# Mutating a minibinder against a Bacteroidota STAS domain

The target was a STAS domain-containing protein from unclassified Bacteroidota.

Target sequence: MRDLKFKIQPPKKGDKIARLYLAGDLSVNNLADMVIKFREAEKDYDNIEINLGEVAAFDLATIQLLISMKKTCLRHKKKVNFNIDISKDLTKLMNITGFSNIIKSL

Starting binder sequence: MIDIEEFYEKNKEKYKKLDIKKFRSIVQKYILSGGGIDDLEIRLSDLRKALKESGIKIPKSFTYKQVTKLIEKILKNN

The predicted pose of the binder on its target:
């Protein structure tokens, strides 16, 4: 549950999208590590897809990080896109706390 | 160091008195107003502003983790 699993697929020939895959504990517990990975990707690539899957934890800190990544990419004239696959239980929590609309706006 | 569950319990009567819809809106405002990924201190400051604007006092020593867990616990339970 404490583990962050991270993969990066660099852009392929004919496909210019760098794809990040994050799984596991995507919460404030791993915020510093996720910031490092996001910063490295933003530095290296102009078109980035961030995929969250097999998510064991997801919280307000990670939502702030996703918004902050979008702002950094926009400021640097880079593209970022998010695919967020979270469990039914996590979806309910996001609805209860009122964060669902923020997540949809990414 | 500080147990967020114990801190919440100690203050829960205050949280019951919150206008929870207004608190949620304030929190959303400050989440969206944060800076880029290089502005970690500003993002914590934004969450502290949400608490302060809602009349919630917390120790200056609270970390990002403690602040986020407190906000989520308030929103979940009220």
């Amino acid at each position: 549950m404490r583990d962050l699993k991270f993969k990066i697929q660099p852009p392929k020939k004919g496909d210019k999208i760098a794809r990040l895959y994050l799984a596991g504990d995507l919460s404030v517990n791993n915020l510093a590590d996720m910031v490092i990975k996001f910063r490295e990707a933003e530095k290296d690539y102009d078109n980035i897809e961030i995929n969250l899957g097999e998510v064991a934890a997801f919280d307000l800190a990670t939502i702030q990080l996703l918004i902050s990544m979008k702002k950094t990419c926009l400021r640097h004239k880079k593209k970022v896109n998010f695919n967020i696959d979270i469990s039914k239980d996590l979806t309910k929590l996001m609805n209860i706390t009122g964060f669902s609309n923020i997540i949809k706006s990414l | 160091m500080i147990d967020i569950e114990e801190f919440y319990e100690k203050n829960k009567e205050k949280y019951k008195k919150l206008d929870i819809k207004k608190f949620r809106s304030i929190v959303q405002k400050y989440i969206l107003s944060g800076g880029g990924i290089d502005d970690l201190e500003i993002r914590l400051s934004d969450l502290r502003k949400a608490l302060k604007e809602s009349g919630i006092k917390i120790p200056k020593s609270f970390t990002y983790k403690q602040v986020t867990k407190l906000i989520e616990k308030i929103l979940k339970n009220n």

All structures and binding effects here were computed, and would need experiments to confirm them.

## Helix 2 and the loop after it

In trial 1, the model said that Arg24→His/Lys76→Asn weakened the interface relative to the starting binder, which served as the template. Arg24, in binder helix 2, had lain against target Gly98, whereas histidine met Thr97. Lys76, in helix 4, had rested on target Leu93, which asparagine only grazed. Shorter side chains may have covered this surface less well, but neither mutation was tested alone.

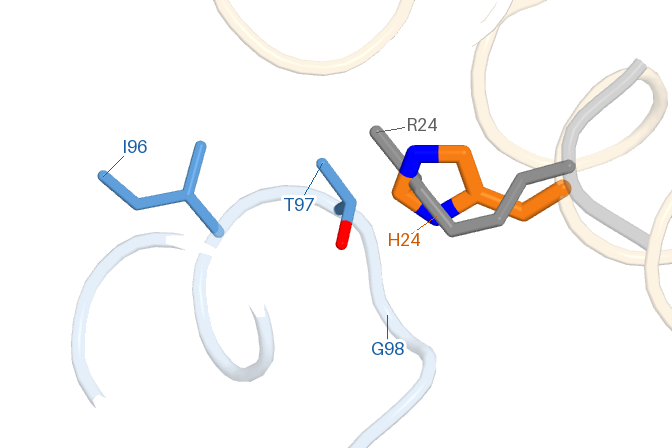
Arg24→His near target Ile96, Thr97 and Gly98, with the old side chain gray, the new one orange and target residues blue. The close-ups each come from a single predicted structure, whose polar contacts are dashed; the discussion ignores those that don't recur across predictions.

Trial 2 logged Ile31→Tyr/Leu40→Trp, and predicted affinity worsened. Ile31, in helix 2, had nestled among target Leu60, Ile63, Gln64, Phe99 and Ile102. Tyrosine lost Ile63 and Ile102, suggesting that a flat ring suited this largely hydrophobic patch less well than a branched chain. In helix 3, Trp40 reached target Leu31, Val35, Gln64, Leu65 and Ser68, where leucine had only brushed Val35. However, binder Asp38 lost its salt bridge to target Arg39 and sat near the like-charged Glu42.

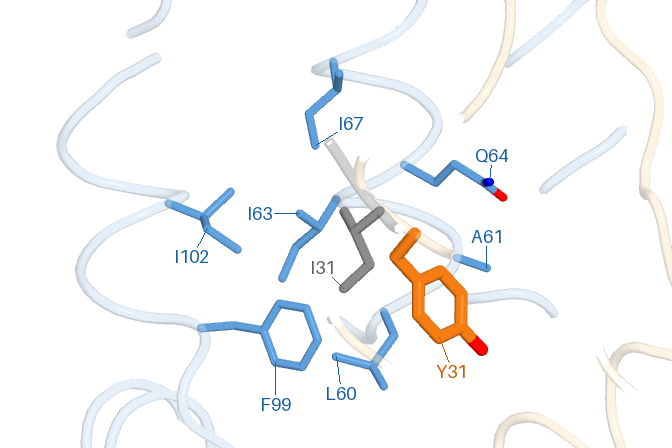
Ile31→Tyr amid target Leu60, Ile63, Gln64, Phe99 and Ile102.

With Arg24→Asn/Ile37→Tyr included in trial 3, the binder was expected to track the template closely. Asn24 exchanged the Gly98 contact for a hydrogen bond to the backbone of target Thr97. Ile37, in the loop, had leaned on target Arg39, Ser68, Met69 and Thr72. Tyrosine gave up that packing but kept a backbone hydrogen bond to Thr72. The salt bridge from binder Asp38 also disappeared, though a new backbone bond from binder Asp39 to target Arg39 may have helped compensate.

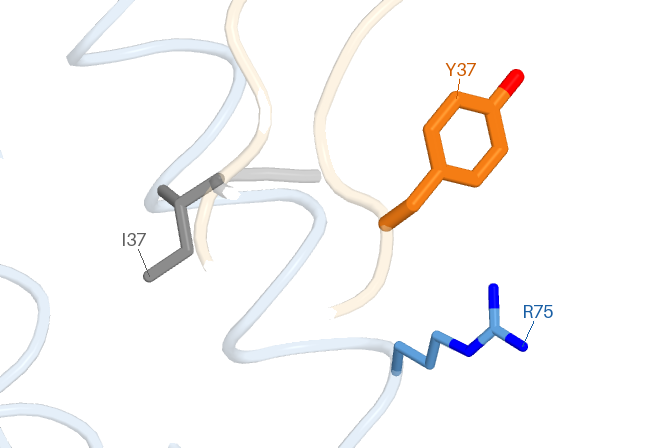
Ile37→Tyr near target Arg75, with the old binder laid onto the new pose.

Trial 4 considered Gly34→Ala/Ile37→Phe, which neither raised nor lowered predicted affinity. Ala34 preserved the loop's backbone hydrogen bond to target Lys71. Phe37 kept the isoleucine's contacts, including the bond to Thr72, and added target Phe38 and Leu65. The site evidently had room for a ring, but wider contact brought no net gain in this pair.

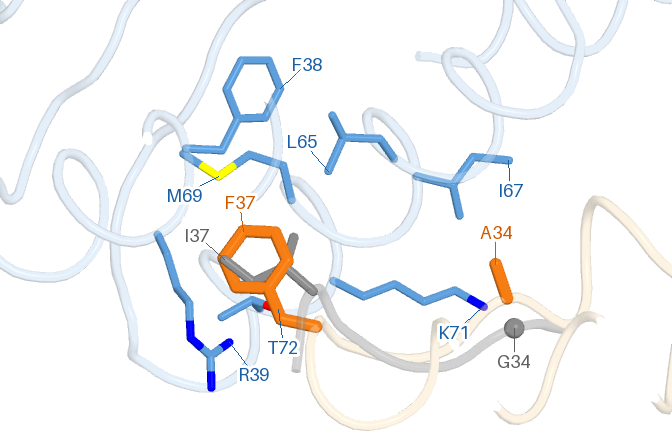
Gly34→Ala/Ile37→Phe with target Phe38, Arg39, Leu65, Met69, Lys71 and Thr72.

For Ile31→Arg/Glu72→Leu in trial 5, the model indicated a far weaker interface. The binder could not be placed reliably, so there were no new contacts to interpret. Putting a charge into the hydrophobic patch around target Leu60, Ile63 and Phe99 was a plausible cause. Still, Glu72 in helix 4, which had lightly touched target Asp59, Leu60, Thr97 and Phe99, changed too.

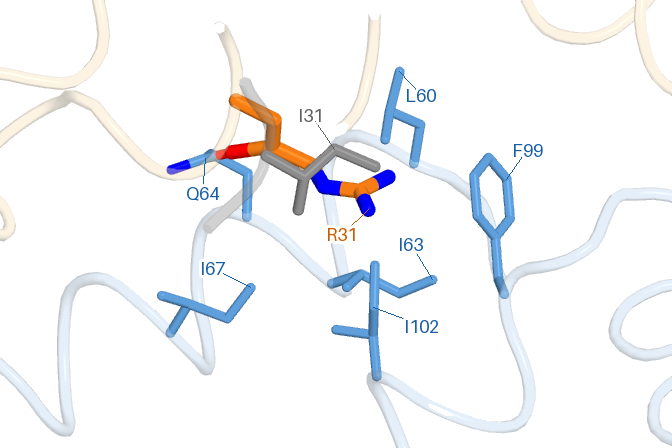
Ile31→Arg with target Leu60, Ile63, Ile67, Phe99 and Ile102.

Ile37→Pro was logged in trial 6, and computed affinity fell. Proline lost the isoleucine's packing and its backbone bond to target Thr72, only skimming Arg75, and binder Asp38 lost its salt bridge. Tyrosine had shed the packing and the bridge without a net penalty, which pointed to the backbone. Proline has no amide hydrogen to donate and restricts how a loop can bend.

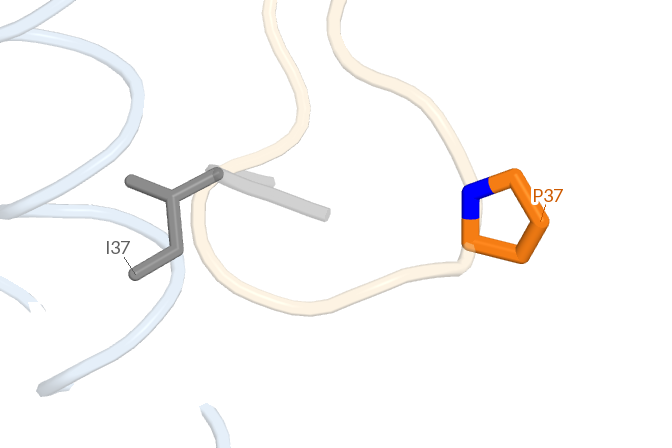
Ile37→Pro, with the old binder laid onto the new pose.

## Helix 4 and helix 2

Carrying Tyr64→Phe in trial 7, the binder was predicted to stay level with the template. This helix 4 tyrosine had touched target Val28 and Ala61, and phenylalanine retained Val28. Neither the hydroxyl nor the Ala61 contact appeared to matter much.

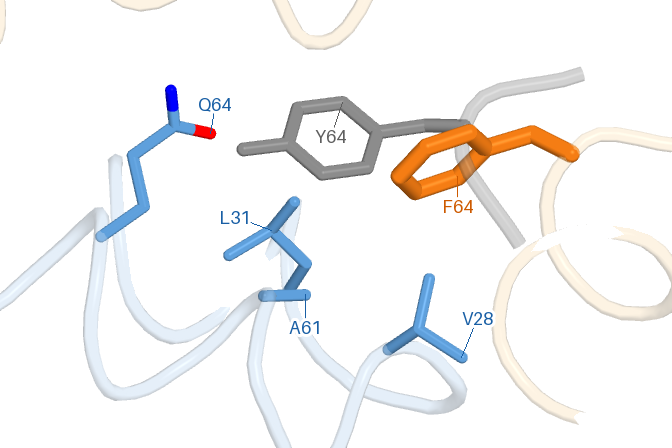
Tyr64→Phe beside target Val28, Leu31, Ala61 and Gln64.

Trial 8 examined Arg24→Thr/Ile31→Phe, and modelled affinity was lowered. Thr24 left target Gly98 and scarcely reached Thr97. Phe31, like tyrosine before it, kept target Leu60, Gln64 and Phe99 but lost Ile63 and Ile102. The repetition suggested a problem with ring shape rather than with tyrosine's hydroxyl, although both rings came with another mutation.

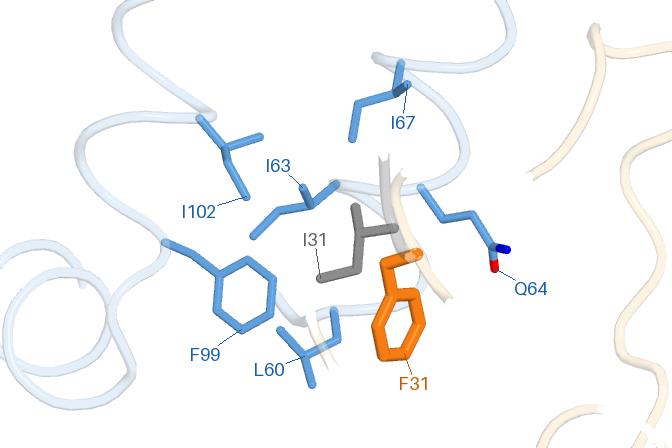
Ile31→Phe among target Leu60, Ile63, Gln64, Phe99 and Ile102.

In trial 9, the model said that Leu75→Pro greatly weakened the interface. Leu75 had sat against target Thr97 and Phe99, whereas proline made no lasting contact, and binder Thr68 came away from target Leu60. Proline probably both removed a hydrophobic contact and distorted helix 4, so the size of the drop could not be assigned to leucine's side chain alone.

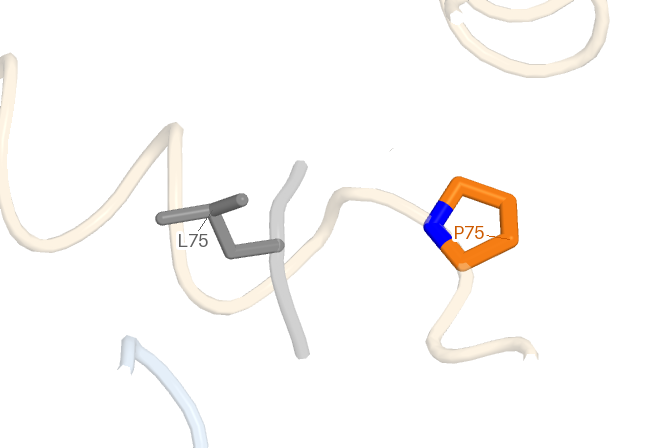
Leu75→Pro, with the old binder laid onto the new pose.

## Helix 3 and the flanking helices

Trial 10 logged Arg43→Val, and predicted affinity was maintained. Arg43, in helix 3, had made no persistent contact with the target, while valine touched Gln64. A small nonpolar contact with this polar residue seemed to add little.

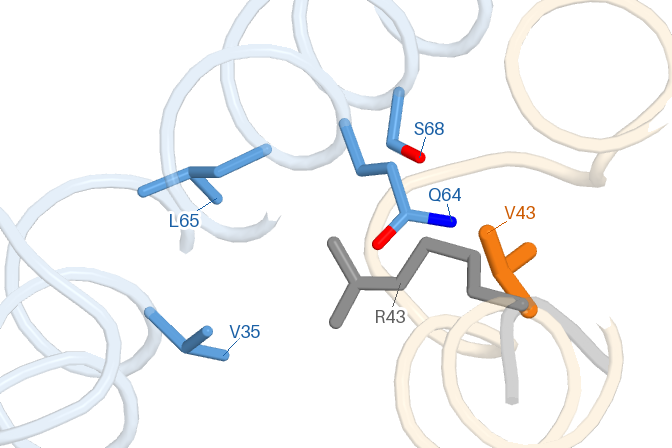
Arg43→Val near target Val35, Gln64, Leu65 and Ser68.

With Ser33→Trp in trial 11, the binder was expected to perform much like the template. Both residues, at the end of helix 2, only grazed target Lys71, so the large ring apparently found little to cover. Binder Arg43 gained contact with target Gln64 and a hydrogen bond to Ser68, without a net benefit.

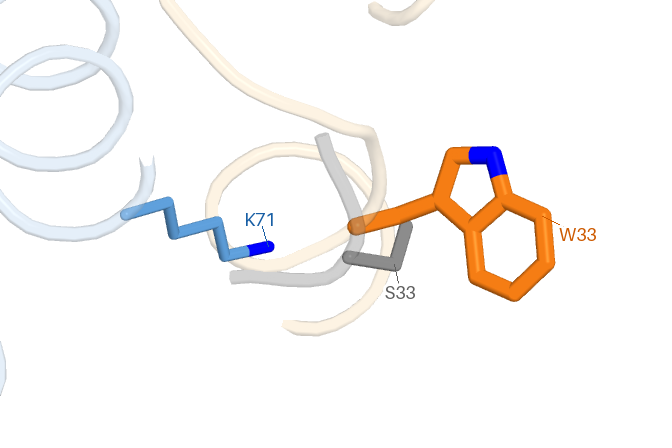
Ser33→Trp beside target Lys71.

Trial 12 considered Ser45→Gln, which raised predicted affinity and gave a new template. Neither residue at this helix 3 position engaged the target. Elsewhere, binder Arg43 gained packing and a backbone hydrogen bond with target Gln64, and binder Ile37 reached target Leu65, while binder Val27 and Ile31 lost target Phe99. Glutamine favors helices more than serine does and may have steadied helix 3, but the contacts did not establish a cause.

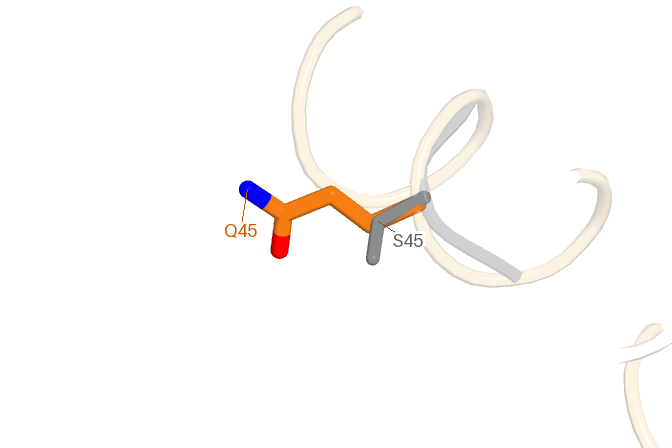
Ser45→Gln on the binder.

For Leu40→Glu/Thr68→Val in trial 13, the model reported a stronger interface, and both mutations joined Gln45 in the template. Glu40, like the leucine, only brushed target Leu31. In helix 4, Val68 rested on target Ala61, where threonine had touched Leu60. Valine's methyl in place of a hydroxyl could suit these nonpolar neighbors, and glutamate could suit a lightly buried site, but the trial did not separate them.

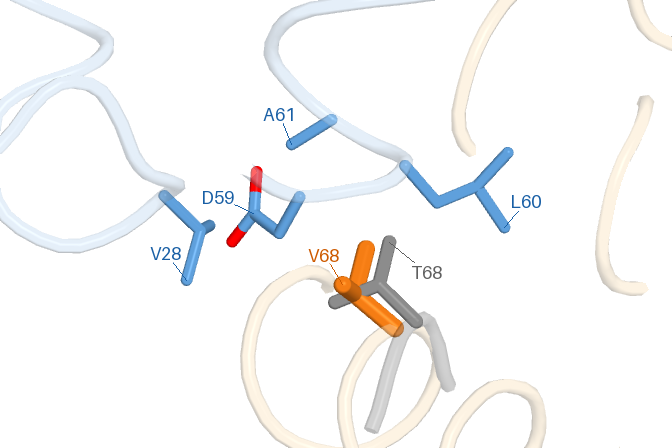
Thr68→Val near target Val28, Asp59, Leu60 and Ala61.

## Across the loop and helices

Leu32→Asp/Gly35→Asp was logged in trial 14, and computed affinity worsened. Asp32 kept the backbone hydrogen bond to target Lys71 but lost leucine's contact with Ile102. Asp35 formed a salt bridge with target Arg75 in place of glycine's backbone bond to Ser68. The bonds from binder Ile37 to target Thr72 and from binder Arg43 to target Ser68 also vanished. The new charge pair apparently could not repay the lost packing and hydrogen bonds.

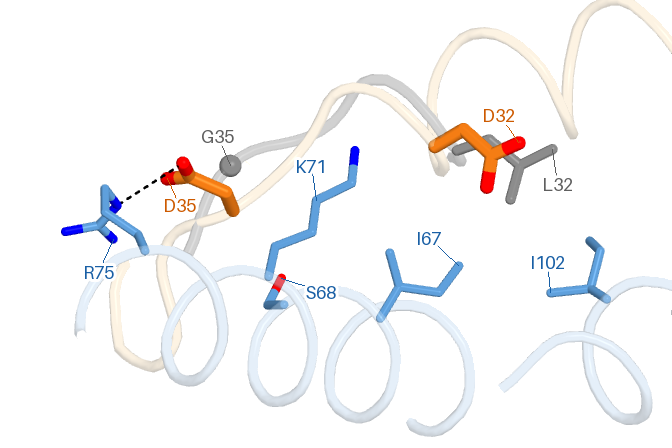
Leu32→Asp/Gly35→Asp with target Ile67, Ser68, Lys71, Arg75 and Ile102.

With Gln28→His/Leu47→Phe included in trial 15, the binder was predicted to underperform the template. His28, in helix 2, kept glutamine's hydrogen bond to the backbone of target Gly98 and its Ile102 contact, and added Phe99. Phe47, in helix 3, touched target Leu60 and Gln64 as leucine had. Yet binder Ile31 and Tyr64 both lost target Gln64, and binder Arg43 lost its bond to target Ser68. The rings may have displaced their neighbors.

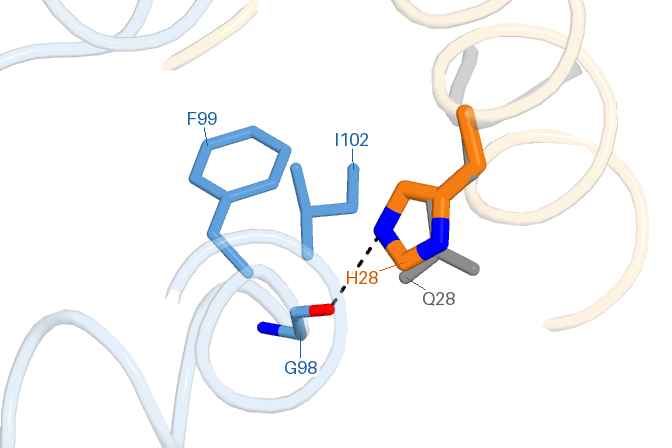
Gln28→His beside target Gly98, Phe99 and Ile102.

Trial 16 examined Arg24→His/Glu72→Trp, and modelled affinity was essentially unchanged. His24 touched target Thr97 but lost arginine's hydrogen bond to that residue's backbone and its Gly98 contact. Trp72 gave up glutamate's bond to the backbone of target Leu60, kept contact with Asp59 and Leu60, and spread over Ile63, Leu93, Met94, Thr97 and Phe99. Meanwhile, binder Ile31 lost target Leu60 and Ile102, so gains and losses may have cancelled.

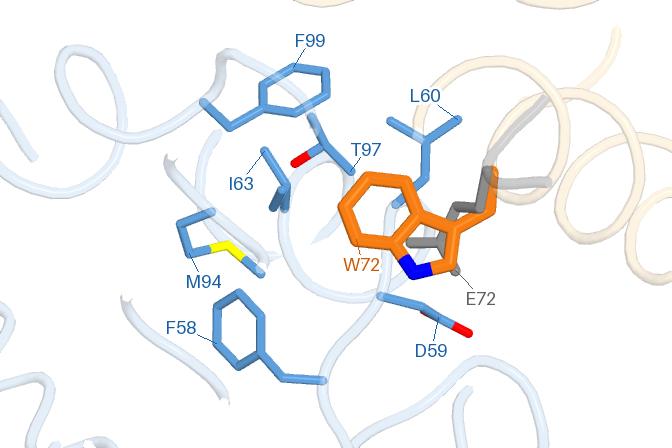
Glu72→Trp with target Asp59, Leu60, Ile63, Met94, Thr97 and Phe99.

In trial 17, the model said that Val68→Thr left the interface about as strong as before. Threonine touched target Asp59 rather than Ala61, and binder Tyr64 lost target Gln64. Since this reversal cost little, the gain in trial 13 may have owed more to Glu40, though its contacts did not show why. The template kept Val68.

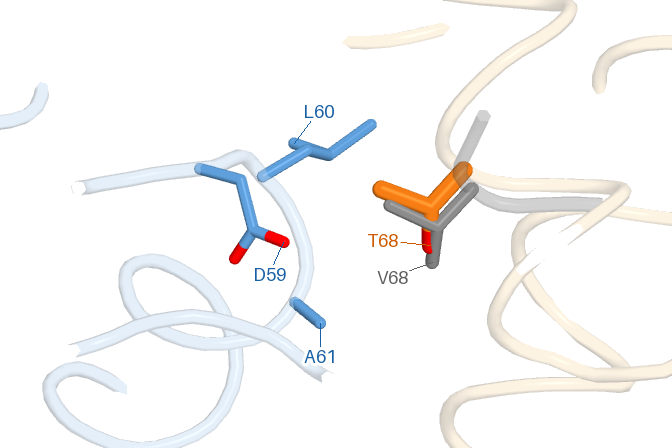
Val68→Thr beside target Asp59, Leu60 and Ala61.

Trial 18 logged Ile26→Ala/Asp46→Lys. Predicted affinity improved, and both mutations entered the template. Position 26, in helix 2, had no stable target contact before or after, and Lys46, in helix 3, lost aspartate's faint touch on target Gln64. Instead, binder Tyr30 gained target Leu60 and Gln64, and binder Ile31 gained target Ile63. Binder Arg24 left target Gly98, and binder Gly34 and Gly35 lost their backbone bonds to target Lys71 and Ser68. The effect looked indirect, perhaps a resettling of the helices, and neither mutation could be credited alone.

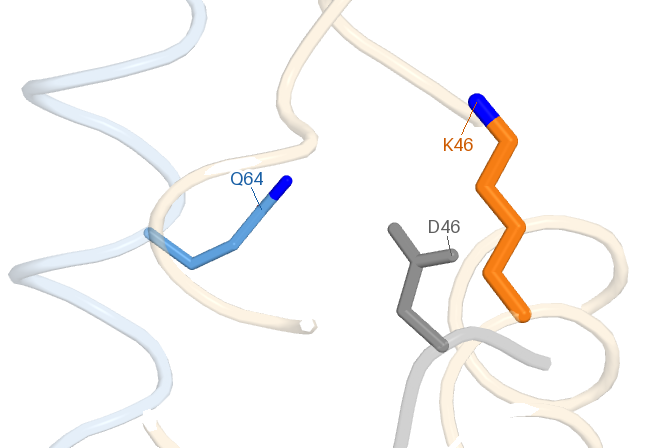
Asp46→Lys near target Gln64.

## What the predictions favored

The best design carried Ile26→Ala/Leu40→Glu/Ser45→Gln/Asp46→Lys/Thr68→Val. It was predicted to bind far better than the starting binder, with a confidently modelled interface.

Final binder sequence: MIDIEEFYEKNKEKYKKLDIKKFRSAVQKYILSGGGIDDEEIRLQKLRKALKESGIKIPKSFTYKQVVKLIEKILKNN

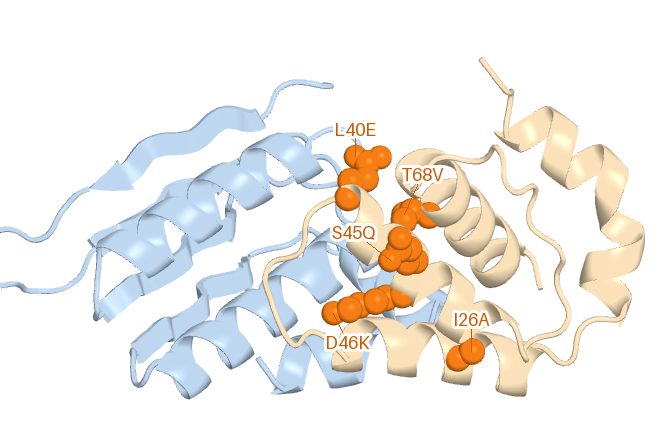
The final complex, with the target pale blue, the binder pale orange and side chains that differ from the start as orange spheres.

The predictions favored a branched hydrophobic residue at binder position 31, set against target Leu60, Ile63, Phe99 and Ile102. Binder Val27, Tyr30, Leu32, Ile71 and Leu75 extended that nonpolar cover, while binder Gln28 and Glu72 bonded to the target backbone at Gly98 and Leu60. Near target Val28 and Ala61, binder position 64 accepted tyrosine or phenylalanine, and position 68 valine or threonine.

The binder's loop appeared to need freedom to form backbone hydrogen bonds, finally with target Arg39, Ser68 and Arg75. Its position 37 tolerated isoleucine or an aromatic ring. Polar contacts completed the interface, from binder Asp39 to target Arg39, binder Arg43 to target Ala61 and Gln64, and binder Lys65 and Lys69 to target Asn29.

The predictions argued against proline at binder positions 37 and 75. Less certainly, because the mutations came in pairs, they disfavored rings or arginine at 31, aspartates at 32 and 35, and rings at 28 and 47 together. Extra bulk at the interface gave no net gain. The favored changes lay mostly at positions that hardly touched the target, with helix-compatible residues such as Ala26, Glu40, Gln45 and Lys46, and left the hydrophobic center in place.